Side-chain swaps in a minibinder against phosphoribosyl-ATP pyrophosphohydrolase

The starting design was a three-helix minibinder of 71 residues, modelled against a phosphoribosyl-ATP pyrophosphohydrolase from Alphaproteobacteria.

Target sequence: MTRTLADLTALVATVSDMYEAETGVRRDDDWYALKMQEELGELIAEHLRLTGRGRRKNLSDSEIRDARSDEAADLLAFLLLYARRNGIDLDAALEQKWFSYLRPASESG

Starting binder sequence: SEERERRLLEAISAKLREIRAIGADESLSDAEIVAEFARVMGELVEIRKAVGDDEYFARVFEKAWDENMGR

The binder's second and third helices lay along a target helix that included D7 through T23. At one end, binder D30 and I33 met target L11. In the middle, binder I19, F37, M41 and W65 covered a largely nonpolar patch formed by target T14, V15, M18 and Y19. At the other end, binder R48, F57, A58, F61 and E62 surrounded target E22 and T23. All structures and binding outcomes here were computed predictions, untested by experiment.

Variant 1. The binder was changed by a swap of I to V at position 19, in the first helix, with no net effect on predicted binding. Both side chains rested against target M18, so the extra carbon of isoleucine appeared dispensable. The starting sequence remained the working design.

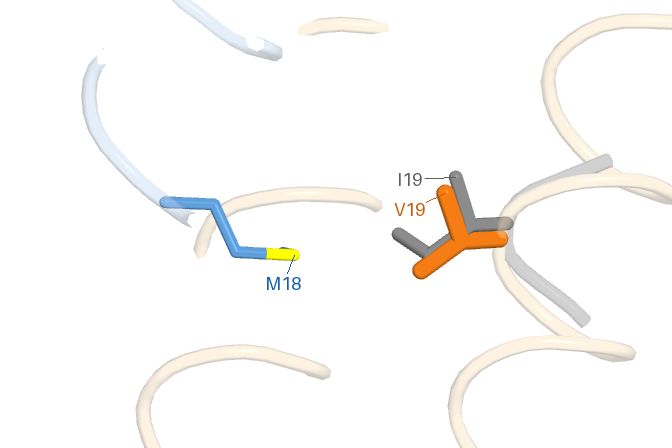
The I to V swap at binder position 19 beside target M18, with the old side chain in gray, the new one in orange and the target in blue. These views use one predicted model apiece and draw its polar contacts as dashes; only those that persist from model to model count as bonds in the text.

Variant 2. The binder was altered by D to Y at position 30, early in the second helix, and its predicted grip loosened. D30 had touched target R3 and L11 and formed a salt bridge with R3, although it also sat near the like charge of target D7. The tyrosine could not be placed reliably. Its bulk may have suited this end of the interface poorly, and the swap was dropped.

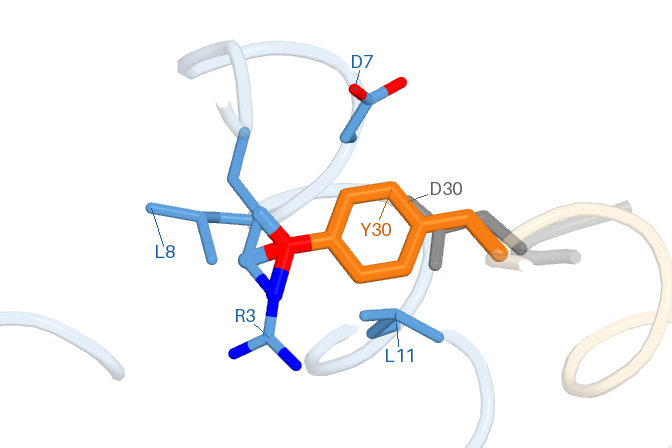
The D to Y swap at binder position 30, with target R3, D7, L8 and L11.

Variant 3. The variant with A to R at position 38, in the second helix, was expected to bind more strongly than the working design. Neither residue made a consistent contact with the target, so the contacts did not explain the gain. R38 was carried forward.

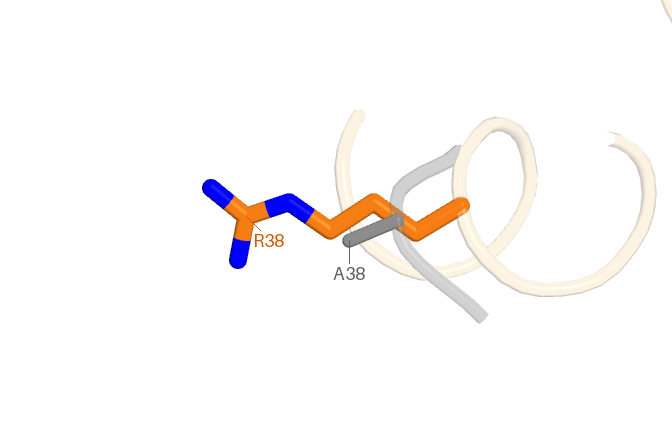
The A to R swap at binder position 38, with no target residue near enough to be drawn.

Variant 4. The effect of M to R at position 41 together with R to M at position 71, judged against the working design, was a reduction in predicted binding. In the second helix, R41 still lay against target M18, but it brought a charge to a nonpolar contact. At the binder's tail, M71 could not keep the salt bridge that R71 had made with target D70. Either change could have been responsible, and neither was kept.

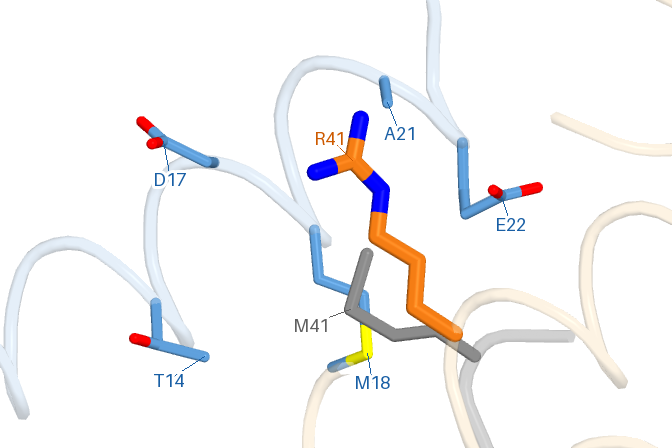
The M to R swap at binder position 41, with target T14, D17, M18, A21 and E22.

Variant 5. Once R to Y was made at position 48, the binder was predicted to grip the target far more loosely than the working design did. R48, late in the second helix, had formed a salt bridge with target E22, whereas the tyrosine had no well-defined placement. A neutral ring cannot supply the charge or flexible reach of arginine, which probably accounted for the loss. R48 was retained.

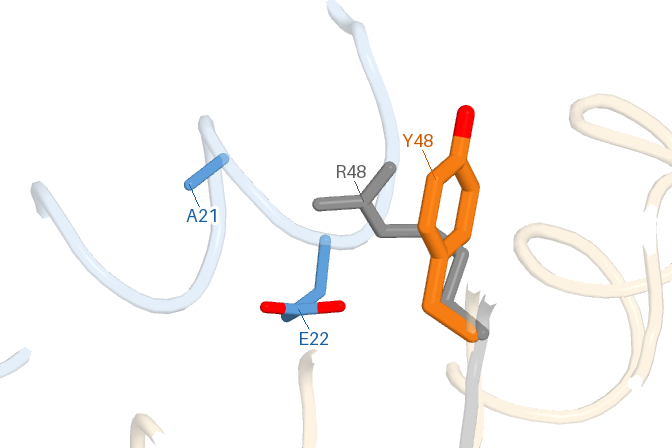
The R to Y swap at binder position 48, overlaid on the earlier design's pose, with target A21 and E22.

Variant 6. The binder was again changed by I to V at position 19, now with R38 present, and no net change in computed binding followed. Valine preserved the contact with target M18. Elsewhere, binder L44 gained a contact with target E22 while binder W65 lost one with M18, shifts that may have offset each other. The working design kept I19.

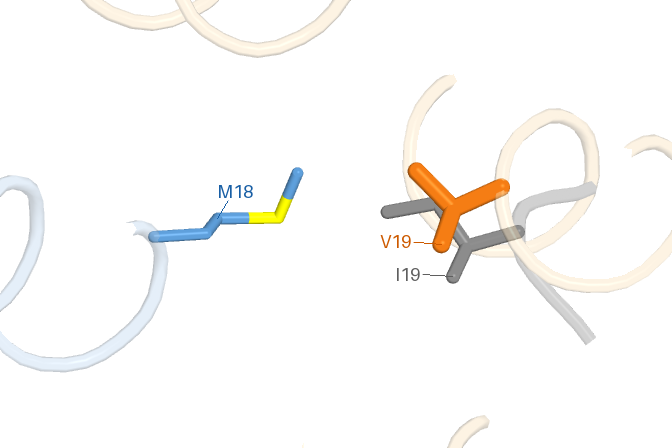
The I to V swap at binder position 19, next to target M18.

Variant 7. Altering the third helix by E to L at position 62 loosened the binder's modelled grip. E62 had leaned against target T23, and the position of the leucine was uncertain. A polar side chain may be better suited to this edge of the interface, although no new contacts were available to support that reading. The swap was set aside.

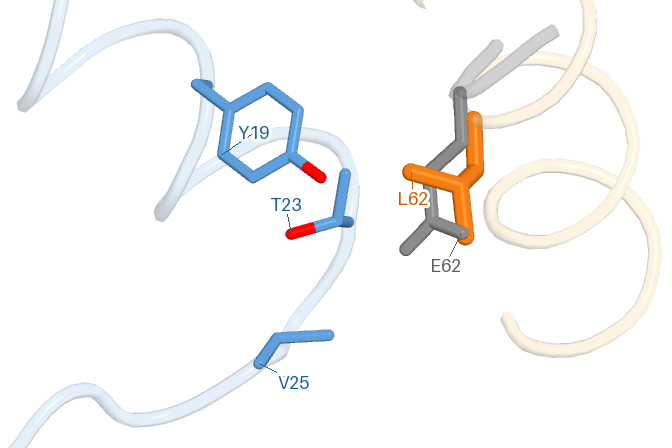
The E to L swap at binder position 62, with target Y19, T23 and V25.

Variant 8. The variant combining V to G at position 45 with W to M at position 65 was expected to bind far more weakly than the working design. Binder V45 had only grazed target E22, while W65, in the third helix, had spanned target V15, M18 and Y19. Neither replacement could be located with confidence. Methionine lacks the broad face of tryptophan, and glycine tends to destabilize helices, so both swaps may have contributed. Both were discarded.

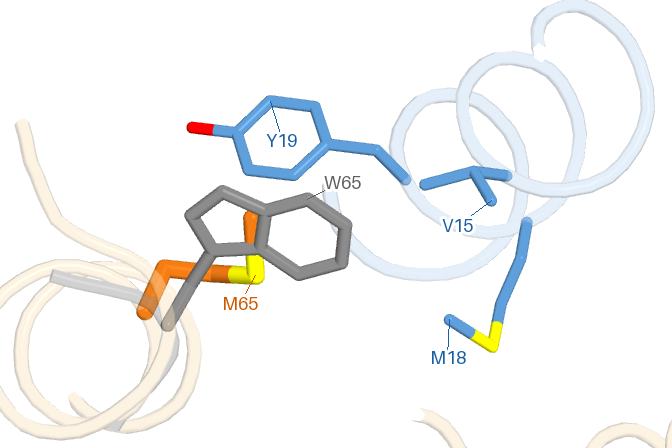
The W to M swap at binder position 65, overlaid on the earlier design's pose, with target V15, M18 and Y19.

Variant 9. The effect of I to H at position 33 plus F to N at position 61 was a large reduction in predicted binding relative to the working design. I33, in the second helix, had covered target L11, and F61, in the third, had nestled among target Y19, E22 and T23. The model gave no dependable arrangement for the new residues. Making two hydrophobic contacts more polar was the likely cause, but their shares could not be separated. The working design was unchanged.

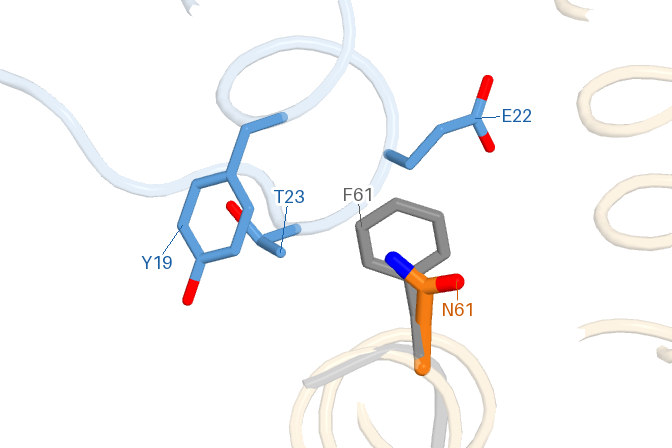
The F to N swap at binder position 61, overlaid on the earlier design's pose, with target Y19, E22 and T23.

Variant 10. Once F to H was made at position 57, in the third helix, the binder was predicted to grip more tightly than the working design did. Phenylalanine had simply rested on target E22. Histidine kept that contact and added a hydrogen bond to the E22 backbone, suggesting that a ring with polar nitrogens suited this spot better than a plain hydrocarbon ring. H57 joined R38 in the working design.

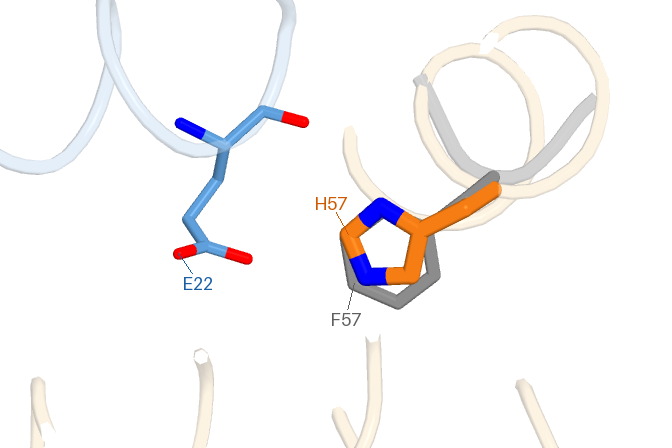
The F to H swap at binder position 57, with target E22.

Variant 11. The second helix was changed by R to A at position 38 and L to G at position 44, and predicted binding was impaired. R38 had brushed target T14, which alanine did not steadily reach. L44 had lightly touched target M18 and E22, and glycine kept only the marginal E22 contact. The binder also lost the salt bridge from R48 to target E22 and the contact from E62 to target T23. Undoing the favorable swap of variant 3 probably contributed, and glycine may have unsettled the helix. Neither swap was kept.

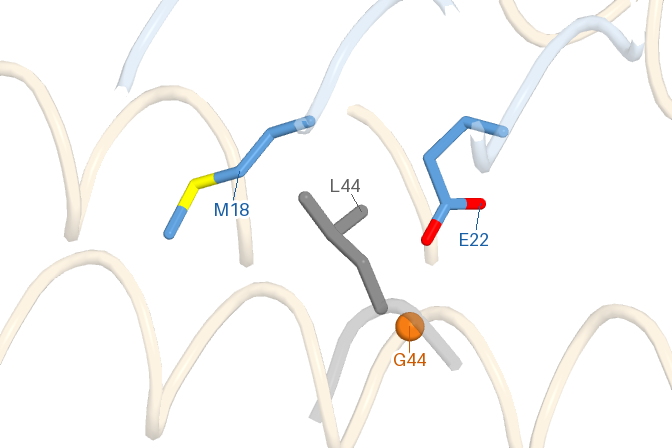
The L to G swap at binder position 44, with target M18 and E22.

Variant 12. The binder was altered by F to D at position 61, and its computed grip loosened greatly. The phenyl ring had contacted target Y19, E22 and T23, whereas the aspartate found no reliable placement. The swap removed a large nonpolar surface and would have put a negative charge near E22. In line with variant 9, this pointed to F61 as an anchor, and it stayed in the working design.

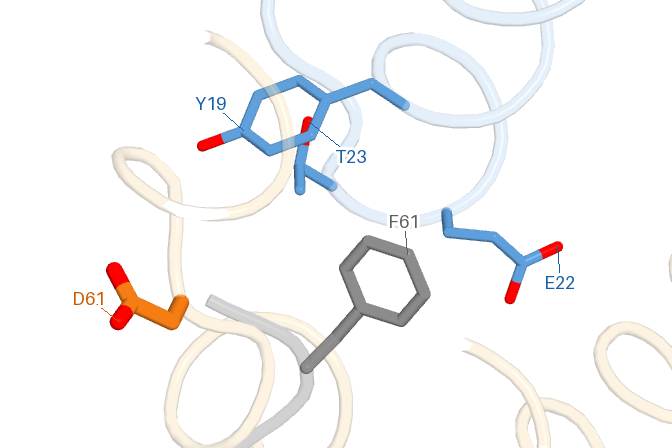
The F to D swap at binder position 61, overlaid on the earlier design's pose, with target Y19, E22 and T23.

Variant 13. The variant with F to I at position 37, in the second helix, was expected to bind on par with the working design. Isoleucine held on to target T14 but no longer reached V15. Meanwhile, binder R38 settled against T14 and formed a salt bridge with target D17, which may have compensated. The swap was not adopted.

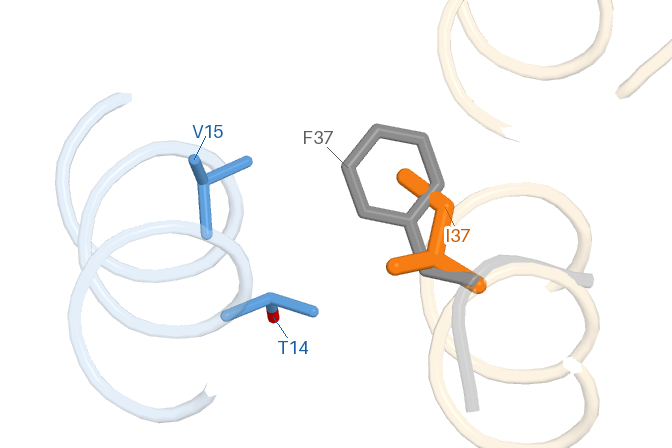
The F to I swap at binder position 37, with target T14 and V15.

Variant 14. The effect of D to A at position 30 together with M to S at position 41, judged against the working design, was an improvement in predicted binding. A30 gave up the salt bridge with target R3, but it removed the like charge beside target D7 and sat against D7 and L11. S41 kept the contact with target M18. Binder I33 also gained a contact with target L11, and binder V34 with target A10 and L11. The smaller side chains may have let the second helix seat more closely, though neither swap was tested alone. Both were carried forward.

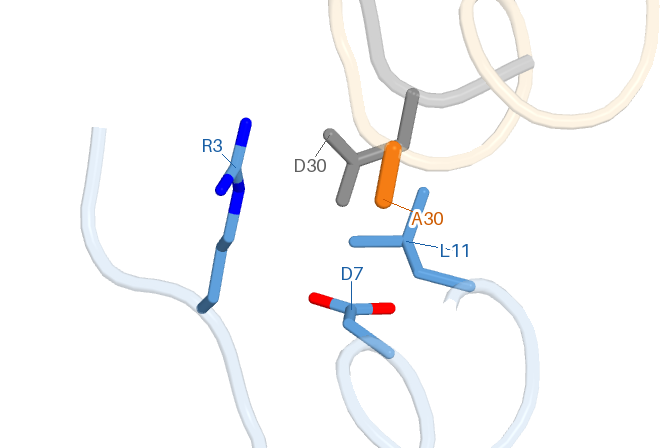
The D to A swap at binder position 30, with target R3, D7 and L11.

Variant 15. Once I to V at position 19 and F to I at position 37 were made together, the binder was predicted to grip more tightly than the working design did. V19 stayed on target M18, and I37 kept target T14 while losing V15. Farther along the interface, binder H57 gained another hydrogen bond to target E22. Each swap had been neutral alone in earlier designs, so the gain may have depended on their pairing or on the presence of A30 and S41. Both entered the working design.

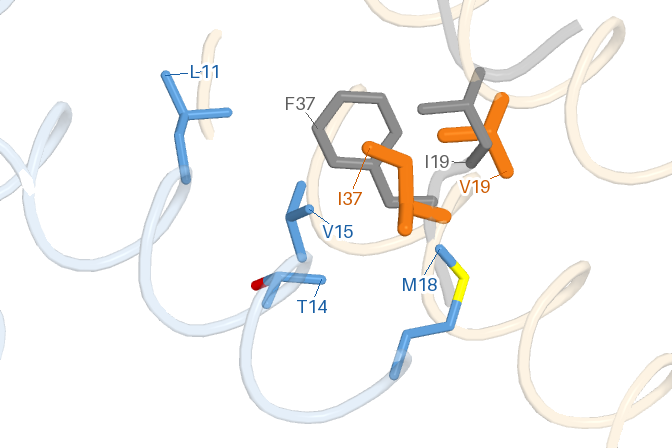
The F to I swap at binder position 37 and the I to V swap at position 19, with target L11, T14, V15 and M18.

Variant 16. The binder was changed by E to Y at position 62, and what followed was an impairment of modelled binding. Tyrosine kept the contact with target T23 and added one with target Y19, so the contacts did not account for the decline. As in variant 7, glutamate fared better than a less polar replacement, and it was retained.

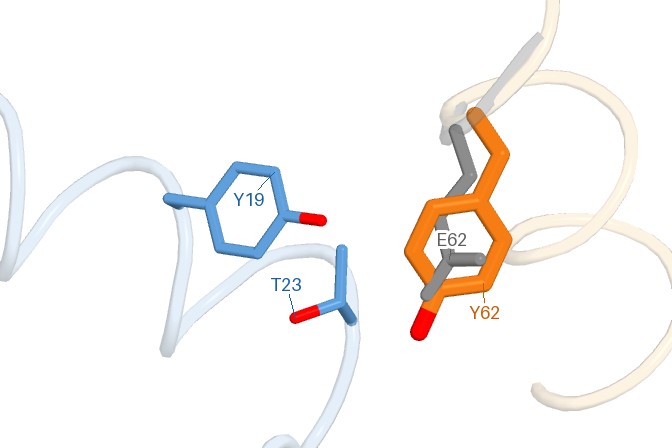
The E to Y swap at binder position 62, with target Y19 and T23.

Variant 17. Altering the binder by H to N at position 57 left its predicted grip about as it was. Asparagine kept a hydrogen bond to target E22, but not the ring's packing or its bond to the E22 backbone. Binder R48 also lost its contact with E22 and its hydrogen bond to the backbone of target A21. That these losses cost so little suggested that hydrogen bonding mattered more than a ring at position 57. The working design kept H57.

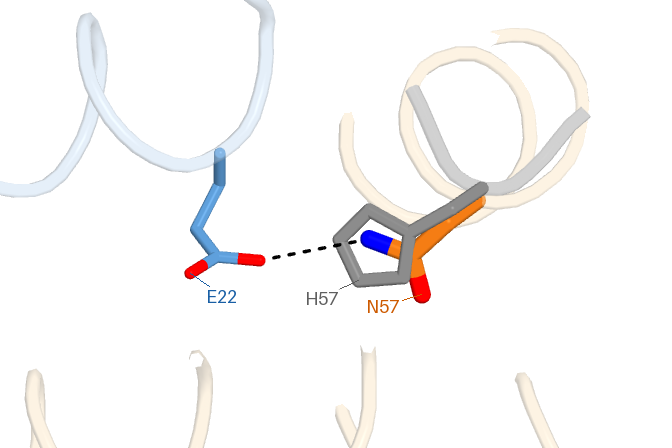
The H to N swap at binder position 57, with target E22.

The best design overall was variant 15, which had a confidently modelled interface and was predicted to bind far better than the start. It differed from the starting design by V19, A30, I37, R38, S41 and H57.

Final binder sequence: SEERERRLLEAISAKLREVRAIGADESLSAAEIVAEIRRVSGELVEIRKAVGDDEYHARVFEKAWDENMGR

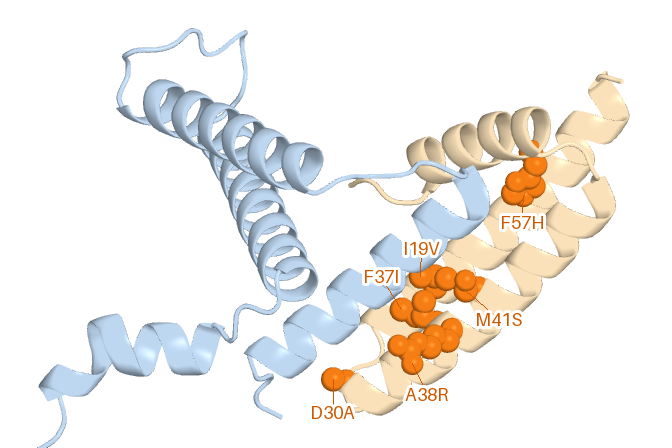
The whole final complex, with the target in pale blue, the binder in pale orange and the side chains that differ from the start as orange spheres.

Taken together, the predictions favored large aromatic side chains over target V15, M18, Y19 and T23. The evidence was clearest for binder F61, since W65 was replaced only alongside another swap. Around target E22, they favored polar partners: arginine at binder position 48, which in the final model lay against E22 and bonded to the backbone of target A21, and a hydrogen-bonding histidine or asparagine at position 57. Arginine at position 38 and glutamate at position 62 were also preferred, for reasons the contacts left unclear.

Along target D7 through M18, the predictions favored compact, mostly nonpolar packing from binder A30, I33, V34, I37 and V19, with a small serine at position 41, although the gains here came only from paired swaps. They disfavored tyrosine at positions 30 and 48, aspartate at 61, and leucine or tyrosine at 62. On the less direct evidence of paired swaps, they also argued against placing glycine in the second helix, putting polar residues at 33 or 61, shrinking W65, introducing arginine at 41, or giving up the salt bridge between binder R71 and target D70.